# Nanobody mutations against a Rhizobium DUF2249 protein

The target is a DUF2249 domain-containing protein from Rhizobium, or possibly one domain of it.

Target sequence: MTVVEDHILKLDVREIPRVERHPRIFGMLNSLLPDYQLILTVDHDPVPLYYHLEMHYDGMFGWEYLSRGPEIWEVRIRRKKHEGCNCNCGGGH

Starting nanobody, numbered sequentially along the chain: QVQLVESGGGLVQAGGSLRLSCAASGFTSSLDVAAWYRQAPGKEREWVAAILLNDGRTRYADSVKGRFTISRDNAKNTVYLQMNSLKPEDTAVYYCNVLSLRDVLSRDHYWGQGTQVTVSA

This is the structural model for those sequences.
């Protein structure tokens, strides 16, 4: 089942026009299921995107550099799941 | 043209305090984030703290959490880094960085020249 196994989206923004980049990035990020990830390829360090996610998505996404340039930058942006939460405090929900 | 000038660095003994300032001028439109970074000799630049300029939300690196405070004075267009309980490991050149979030893939963001902080044992 390709849908069940397809947990990685890829986007190389070097191949698309600048005006299409923002909608494509956020369209893909907003569609990520927990534990799914977007691998973004760009030609520079996308520092503003990092801050946008940290400040406006309230820690929903993990950020990991896979390549740090100088010519090709790759970032893994993972939709976090809340499995790190211990919900056994007091034995109820 | 945006210009950033850092100041407030110096030599201080371990356990001491310094307040860094980043004065910004030349703004023509909204900037969204101000941040402090630092770079020690032979090391990569390290993020330290950030503040959202419109609502004051802050984030800190774990290595400085509880010791450093980033703040903003809107009347002066200035961002501060209050550094308390300084350690020799905090020795670095500190850089202010400001940027807009309008284009999340923009290369257009601004750095100051840096201010040296040296913490003696």
């Amino acid at each position: 089942m390709t849908v069940v196994e397809d947990h990685i989206l890829k986007l190389d923004v070097r191949e698309i026009p600048r005006v299409e980049r923002h909608p494509r990035i956020f369209g893909m990020l907003n569609s990520l299921l927990p534990d799914y990830q977007l691998i973004l390829t760009v030609d520079h360090d996308p520092v503003p995107l990092y801050y946008h996610l940290e400040m406006h998505y309230d820690g929903m996404f993990g950020w990991e550099y896979l390549s740090r340039g100088p010519e090709i930058w790759e970032v893994r942006i993972r939709r976090k799941k809340h499995e790190g939460c211990n919900c056994n405090c007091g034995g109820g929900h | 043209q945006v210009q950033l000038v850092e100041s407030g660095g110096g030599l201080v003994q371990a356990g001491g305090s310094l307040r860094l300032s980043c004065a910004a001028s030349g703004f023509t439109s909204s900037l969204d984030v101000a941040a402090w970074y630092r770079q020690a000799p032979g090391k990569e630049r390290e993020w330290v703290a950030a503040i959202l300029l419109n609502d004051g939300r802050t984030r800190y690196a774990d290595s400085v959490k509880g010791r450093f405070t980033i703040s903003r004075d809107n009347a002066k267009n200035t961002v501060y880094l209050q550094m308390n309980s300084l350690k020799p490991e905090d020795t670095a050149v500190y850089y202010c960085n400001v940027l807009s979030l309008r284009d999340v893939l923009s290369r257009d963001h601004y750095w100051g020249q840096g201010t040296q902080v040296t913490v003696s044992a």

All structures and changes in binding described here are computed predictions rather than measurements.

## Round 1

What does L105E, in the binder's CDR3, do to the starting design?

Predicted affinity falls sharply. L105 lies against target V13, R21 and I25, and its backbone hydrogen-bonds to target H44. With glutamate, no reliable pose emerges, probably because this largely nonpolar pocket is a costly place to bury a charge.

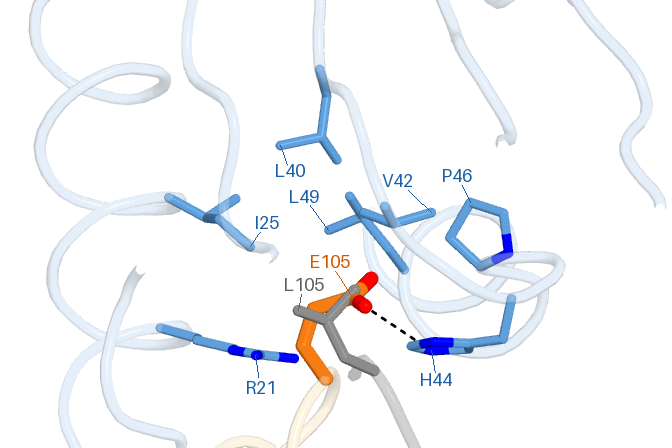
L105E near target R21, I25 and H44, with the old side chain gray, the new one orange and target residues blue. Throughout, dashed lines are the polar contacts of just the one model drawn; the text counts only contacts that most of the models share.

## Round 2

How does the CDR3 mutation L99N fare?

It ranks lower than the starting design. L99 rests against target P48 and Y51, while the asparagine variant cannot be placed with confidence. A polar amide may be a poor partner for these two rings.

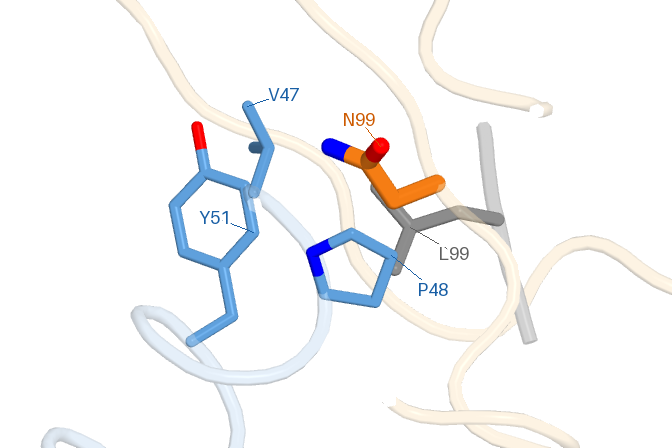
L99N beside target V47, P48 and Y51.

## Round 3

What happens when R57V in CDR2 accompanies L99K and V104L in CDR3?

The calculation strongly disfavors the combination. Beforehand, binder R57 hydrogen-bonds to the backbone of target M55, binder L99 touches target P48 and Y51, and binder V104 nestles among target H22, F26, L49 and H52. The variant has no dependable pose. A lost hydrogen bond, a misplaced charge or crowding could each contribute.

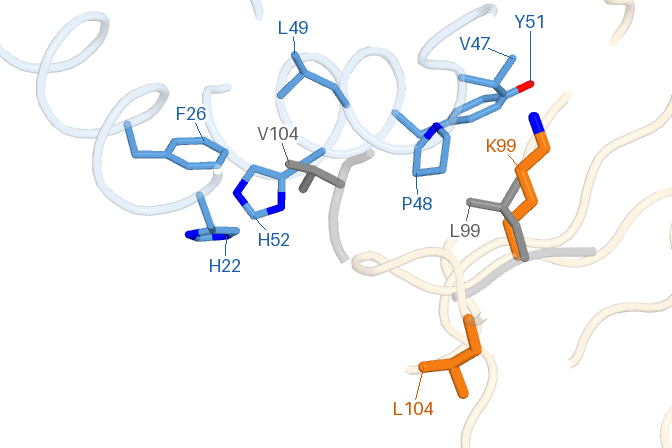
V104L and L99K laid onto the earlier design's pose, near target H22, F26, P48 and Y51.

## Round 4

What is the effect of L105F?

The variant is predicted to bind better and becomes the best design so far. Phenylalanine keeps leucine's contacts and also reaches target L40, V42 and L49. The larger hydrophobic ring appears to fill the pocket more completely.

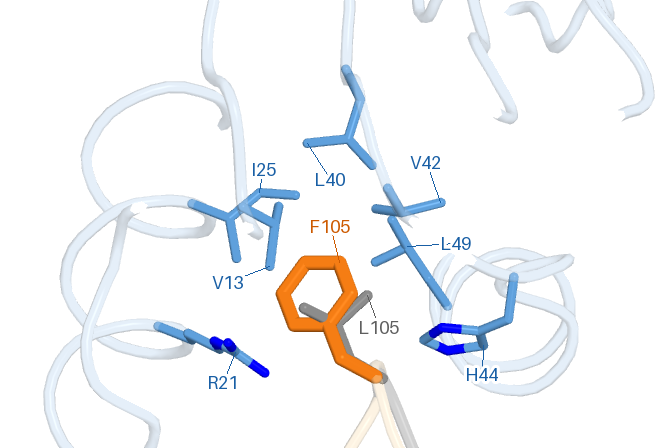
L105F among target V13, I25, L40, V42 and L49.

## Round 5

How do L52F and R57L in CDR2 fare together with F105G?

They rank far lower, so the L105F design stands. Binder L52 and R57 both meet target M55 before the change, but afterward no pose is trustworthy. Glycine would leave the pocket around binder F105 empty, although its effect cannot be separated from the CDR2 mutations.

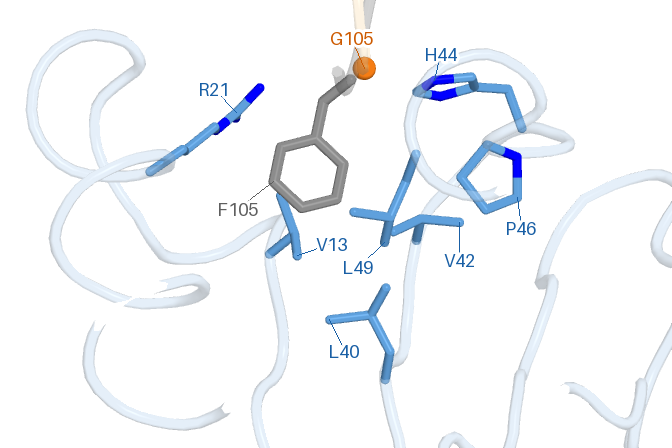
F105G laid onto the earlier design's pose, near target V13, L40 and V42.

## Round 6

What follows from L99A?

Predicted affinity rises, and A99 is carried forward with F105. Alanine gives up target P48 but still touches target Y51. Binder A50 loses contact with that tyrosine, while in the binder's framework W47 gains target Y50 and E54, and E44 gains target R68. A smaller side chain may let the surfaces settle together differently.

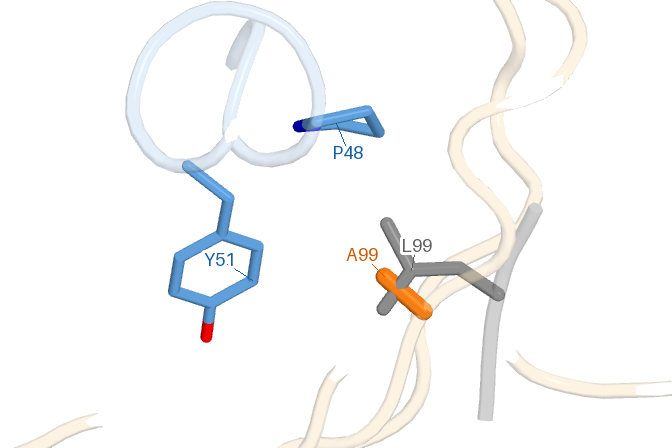
L99A beside target P48 and Y51.

## Round 7

How does L101H, in CDR3, compare with the best design so far?

It is predicted to bind much worse. L101 covers target P48 and Y51, whereas histidine touches target H56 instead, and binder V104 also loses target P48. The more polar ring seems unable to replace leucine on this hydrophobic patch.

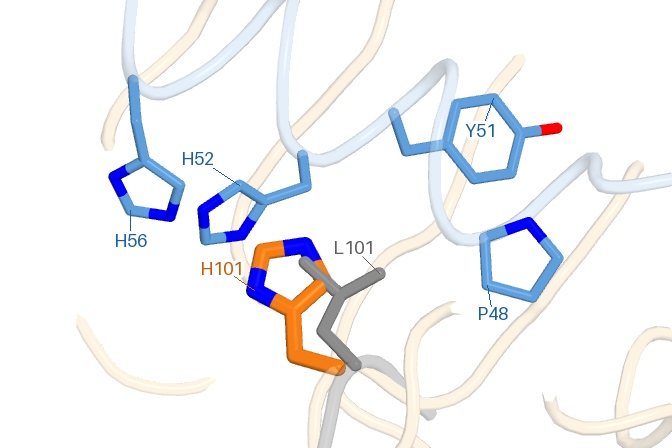
L101H near target P48, Y51, H52 and H56.

## Round 8

What does A99V do?

The design ranks lower, and alanine stays. Valine touches both target P48 and Y51, but binder E44 loses its salt bridge to target R68 and binder W47 leaves target Y50. The branched side chain may shift the binder enough to outweigh the local contact it adds.

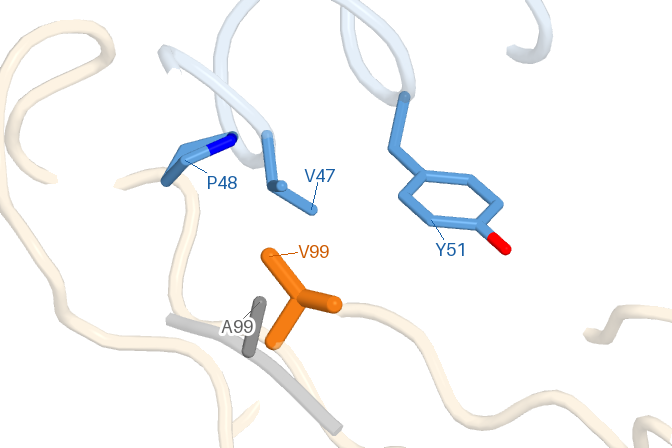
A99V beside target V47, P48 and Y51.

## Round 9

Where does F105S rank?

It ranks lower than the best design so far. Serine keeps the backbone hydrogen bond to target H44, but of the pocket's lining it touches only target R21. Binder V104 also loses its backbone hydrogen bond to target L49. A small polar group probably leaves too much of the pocket unfilled.

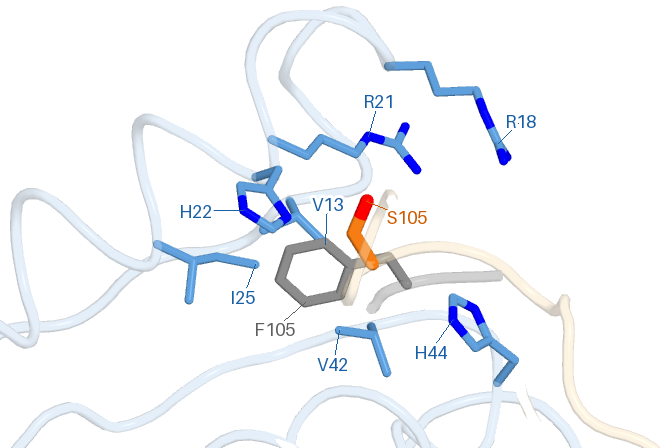
F105S near target V13, R21, I25 and V42.

## Round 10

How does the calculation treat F105Y?

It disfavors the mutation. Tyrosine gains a hydrogen bond to target D43, yet loses phenylalanine's contacts with target H22, I25, L40 and L49. Accommodating the hydroxyl seems to draw the ring away from the hydrophobic lining, so F105 is retained.

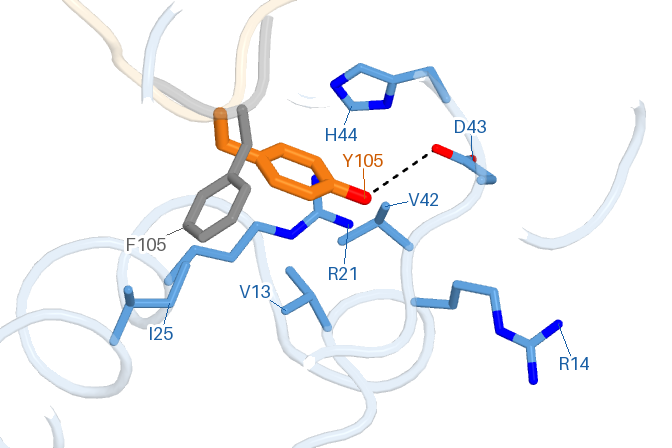
F105Y near target I25, V42, D43 and H44.

## Round 11

What comes of V104F?

Predicted affinity falls. Phenylalanine touches the same target residues as valine, namely H22, F26, P48, L49 and H52, but the backbone hydrogen bond to target L49 disappears. The extra bulk may push the loop out of position.

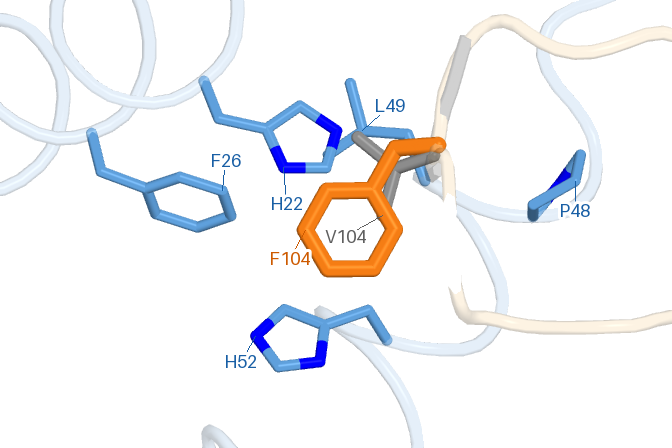
V104F among target H22, F26, P48, L49 and H52.

## Round 12

How does L101G fare?

The variant ranks far lower. Glycine makes a backbone hydrogen bond to target H52 but loses leucine's contacts with target P48 and Y51, and binder V104 parts from target H22. As with histidine, the result suggests that this patch needs hydrophobic cover, and glycine may also loosen the loop.

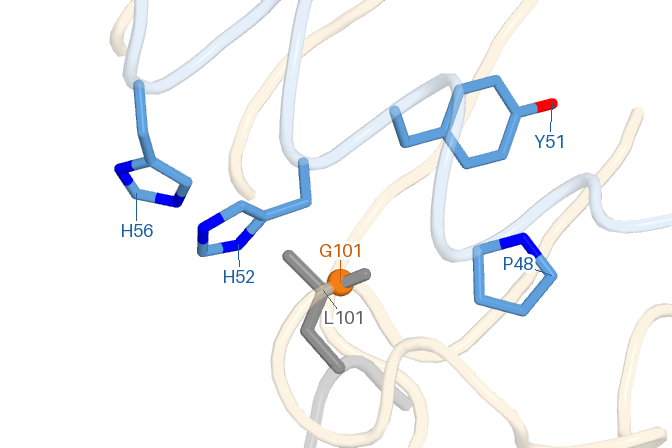
L101G near target P48, Y51 and H52.

## Round 13

What is the effect of R107H, in CDR3?

Predicted affinity is essentially unchanged, and R107 stays. Histidine keeps the contact with target H44 while giving up the salt bridge to target D43. That charge pair apparently adds little, as often happens where water competes for the charges.

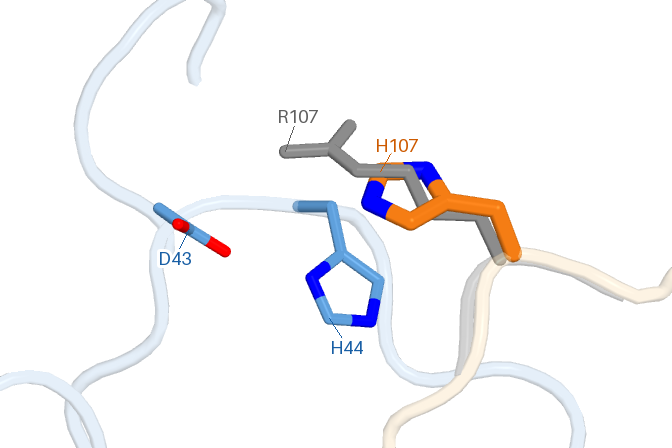
R107H beside target D43 and H44.

## Round 14

What happens with R57K?

The calculation favors it, and K57 joins A99 and F105 in the best design so far. By this stage binder R57 only grazes target M55 and H56. Lysine hydrogen-bonds to the backbone of target M55 and forms a salt bridge with target D58. The charge is the same, so the gain probably comes from placing it better.

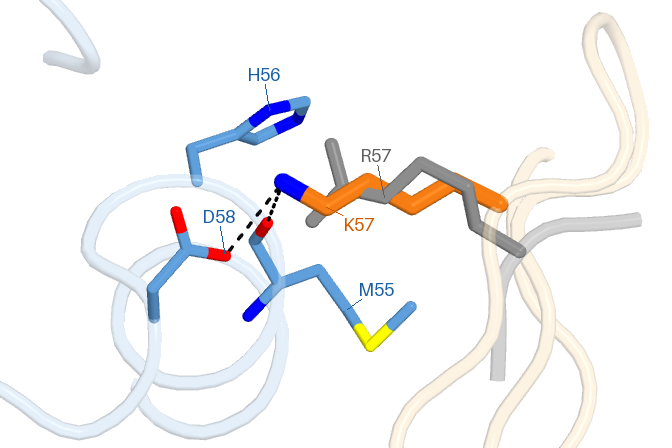
R57K near target M55, H56 and D58.

## Round 15

How does L52R compare?

It ranks about level and is not adopted in this round. Arginine keeps leucine's contact with target M55 but loses target H56. Binder V33 and K57 gain side-chain contact with that methionine as binder A50 loses it, and the exchanges seem to balance.

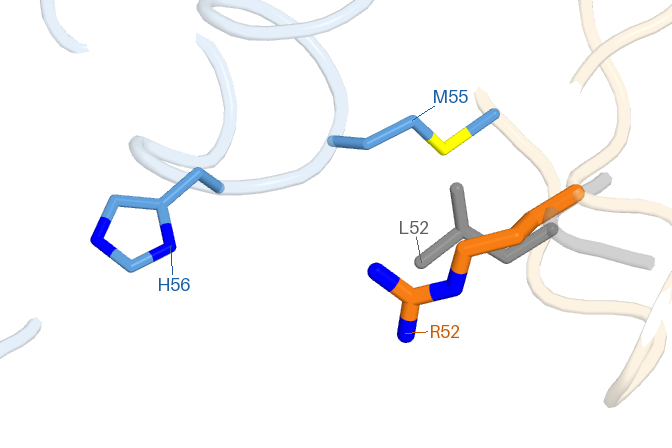
L52R beside target M55 and H56.

## Round 16

What does A99T do to predicted affinity?

It falls steeply. Alanine sits against target Y51, while threonine yields no convincing pose. Threonine combines valine's branching with a polar group, and both features appear ill suited to this spot.

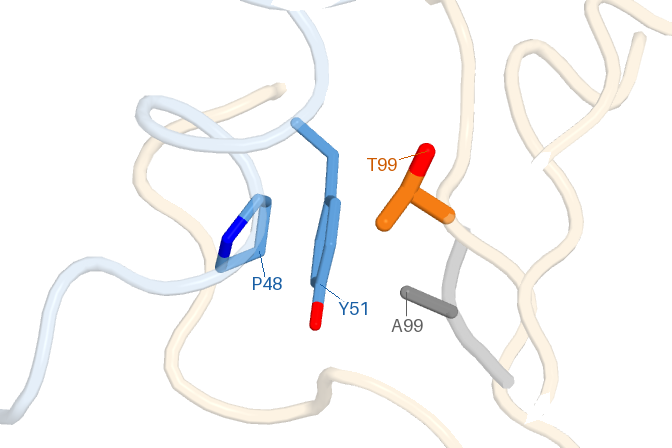
A99T beside target P48 and Y51.

## Round 17

How do S30G in CDR1, L52R in CDR2 and H109Y in CDR3 fare together?

The variant ranks higher, and all three mutations are kept. Binder position 30 has no lasting target contact either way, and binder R52 touches target M55, as it did when tried alone with little effect. Binder H109 touches only target V47, whereas tyrosine also lies against target D45 and P48 and hydrogen-bonds to the D45 backbone. That broader contact is a plausible explanation, but H109Y is never tried alone, so the credit belongs to the combination.

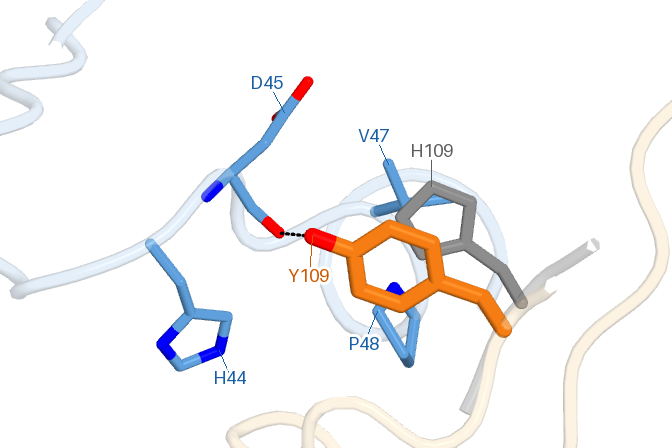
H109Y near target H44, D45, V47 and P48.

## Round 18

What results from V33A in CDR1 together with F105L and Y109E?

This variant is predicted to bind much worse, and no credible pose is found. Alanine shortens binder V33, which touches target Y51 and M55. Leucine undoes the round 4 mutation, and glutamate replaces binder Y109 with a negative charge beside target D45. Any of these could contribute.

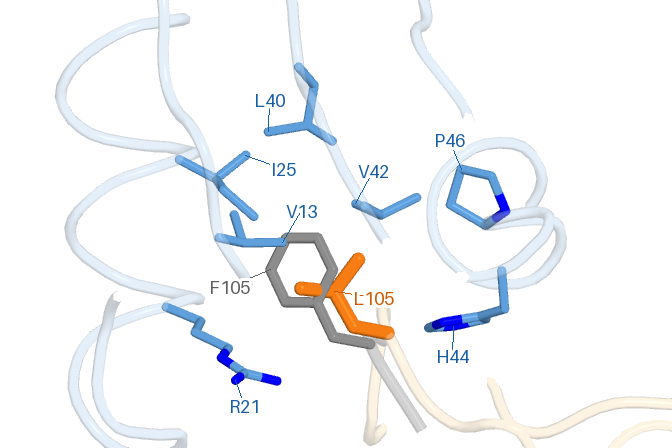
F105L among target V13, R21, I25, L40 and V42.

## The final design

The best design overall comes from round 17 and carries S30G, L52R, R57K, L99A, L105F and H109Y. It ranks far higher than the start, and its interface is predicted with confidence.

Final sequence: QVQLVESGGGLVQAGGSLRLSCAASGFTSGLDVAAWYRQAPGKEREWVAAIRLNDGKTRYADSVKGRFTISRDNAKNTVYLQMNSLKPEDTAVYYCNVASLRDVFSRDYYWGQGTQVTVSA

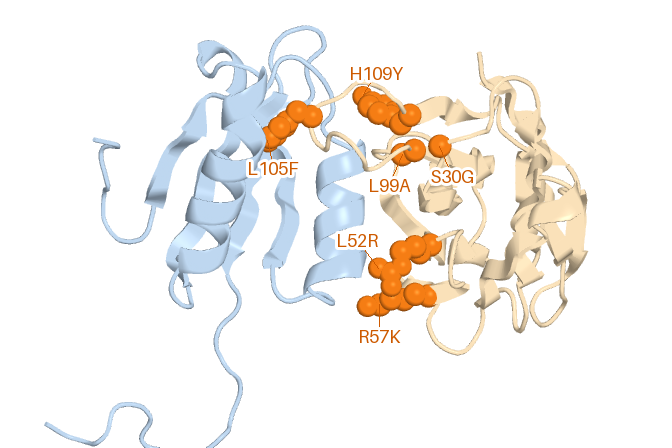
The final complex, with the target pale blue, the binder pale orange and side chains that differ from the start shown as orange spheres.

## What this target wants from a binder

The predictions favor a closely fitted, hydrophobic CDR3. Binder position 105 does best with phenylalanine, in the pocket lined by target V13, I25, L40 and V42. Position 104 prefers compact valine, with its backbone bonded to target L49. Position 101 favors leucine over target P48 and Y51, and position 99 favors small, nonpolar alanine. Target Y51 also meets binder V33, Y37 and N97.

Around this core, the calculation favors lysine at binder position 57, near target M55 and D58, and a combination that places tyrosine at 109. It tolerates leucine or arginine at 52 and arginine or histidine at 107. Binder D103 and R59 form salt bridges with target R18 and E54, but their value is untested.

The predictions argue against charge or a hydroxyl at binder position 105, an aromatic ring at 104, histidine or glycine at 101, and larger or polar side chains at 99. A new contact can still come with a lower rank when the surrounding fit suffers.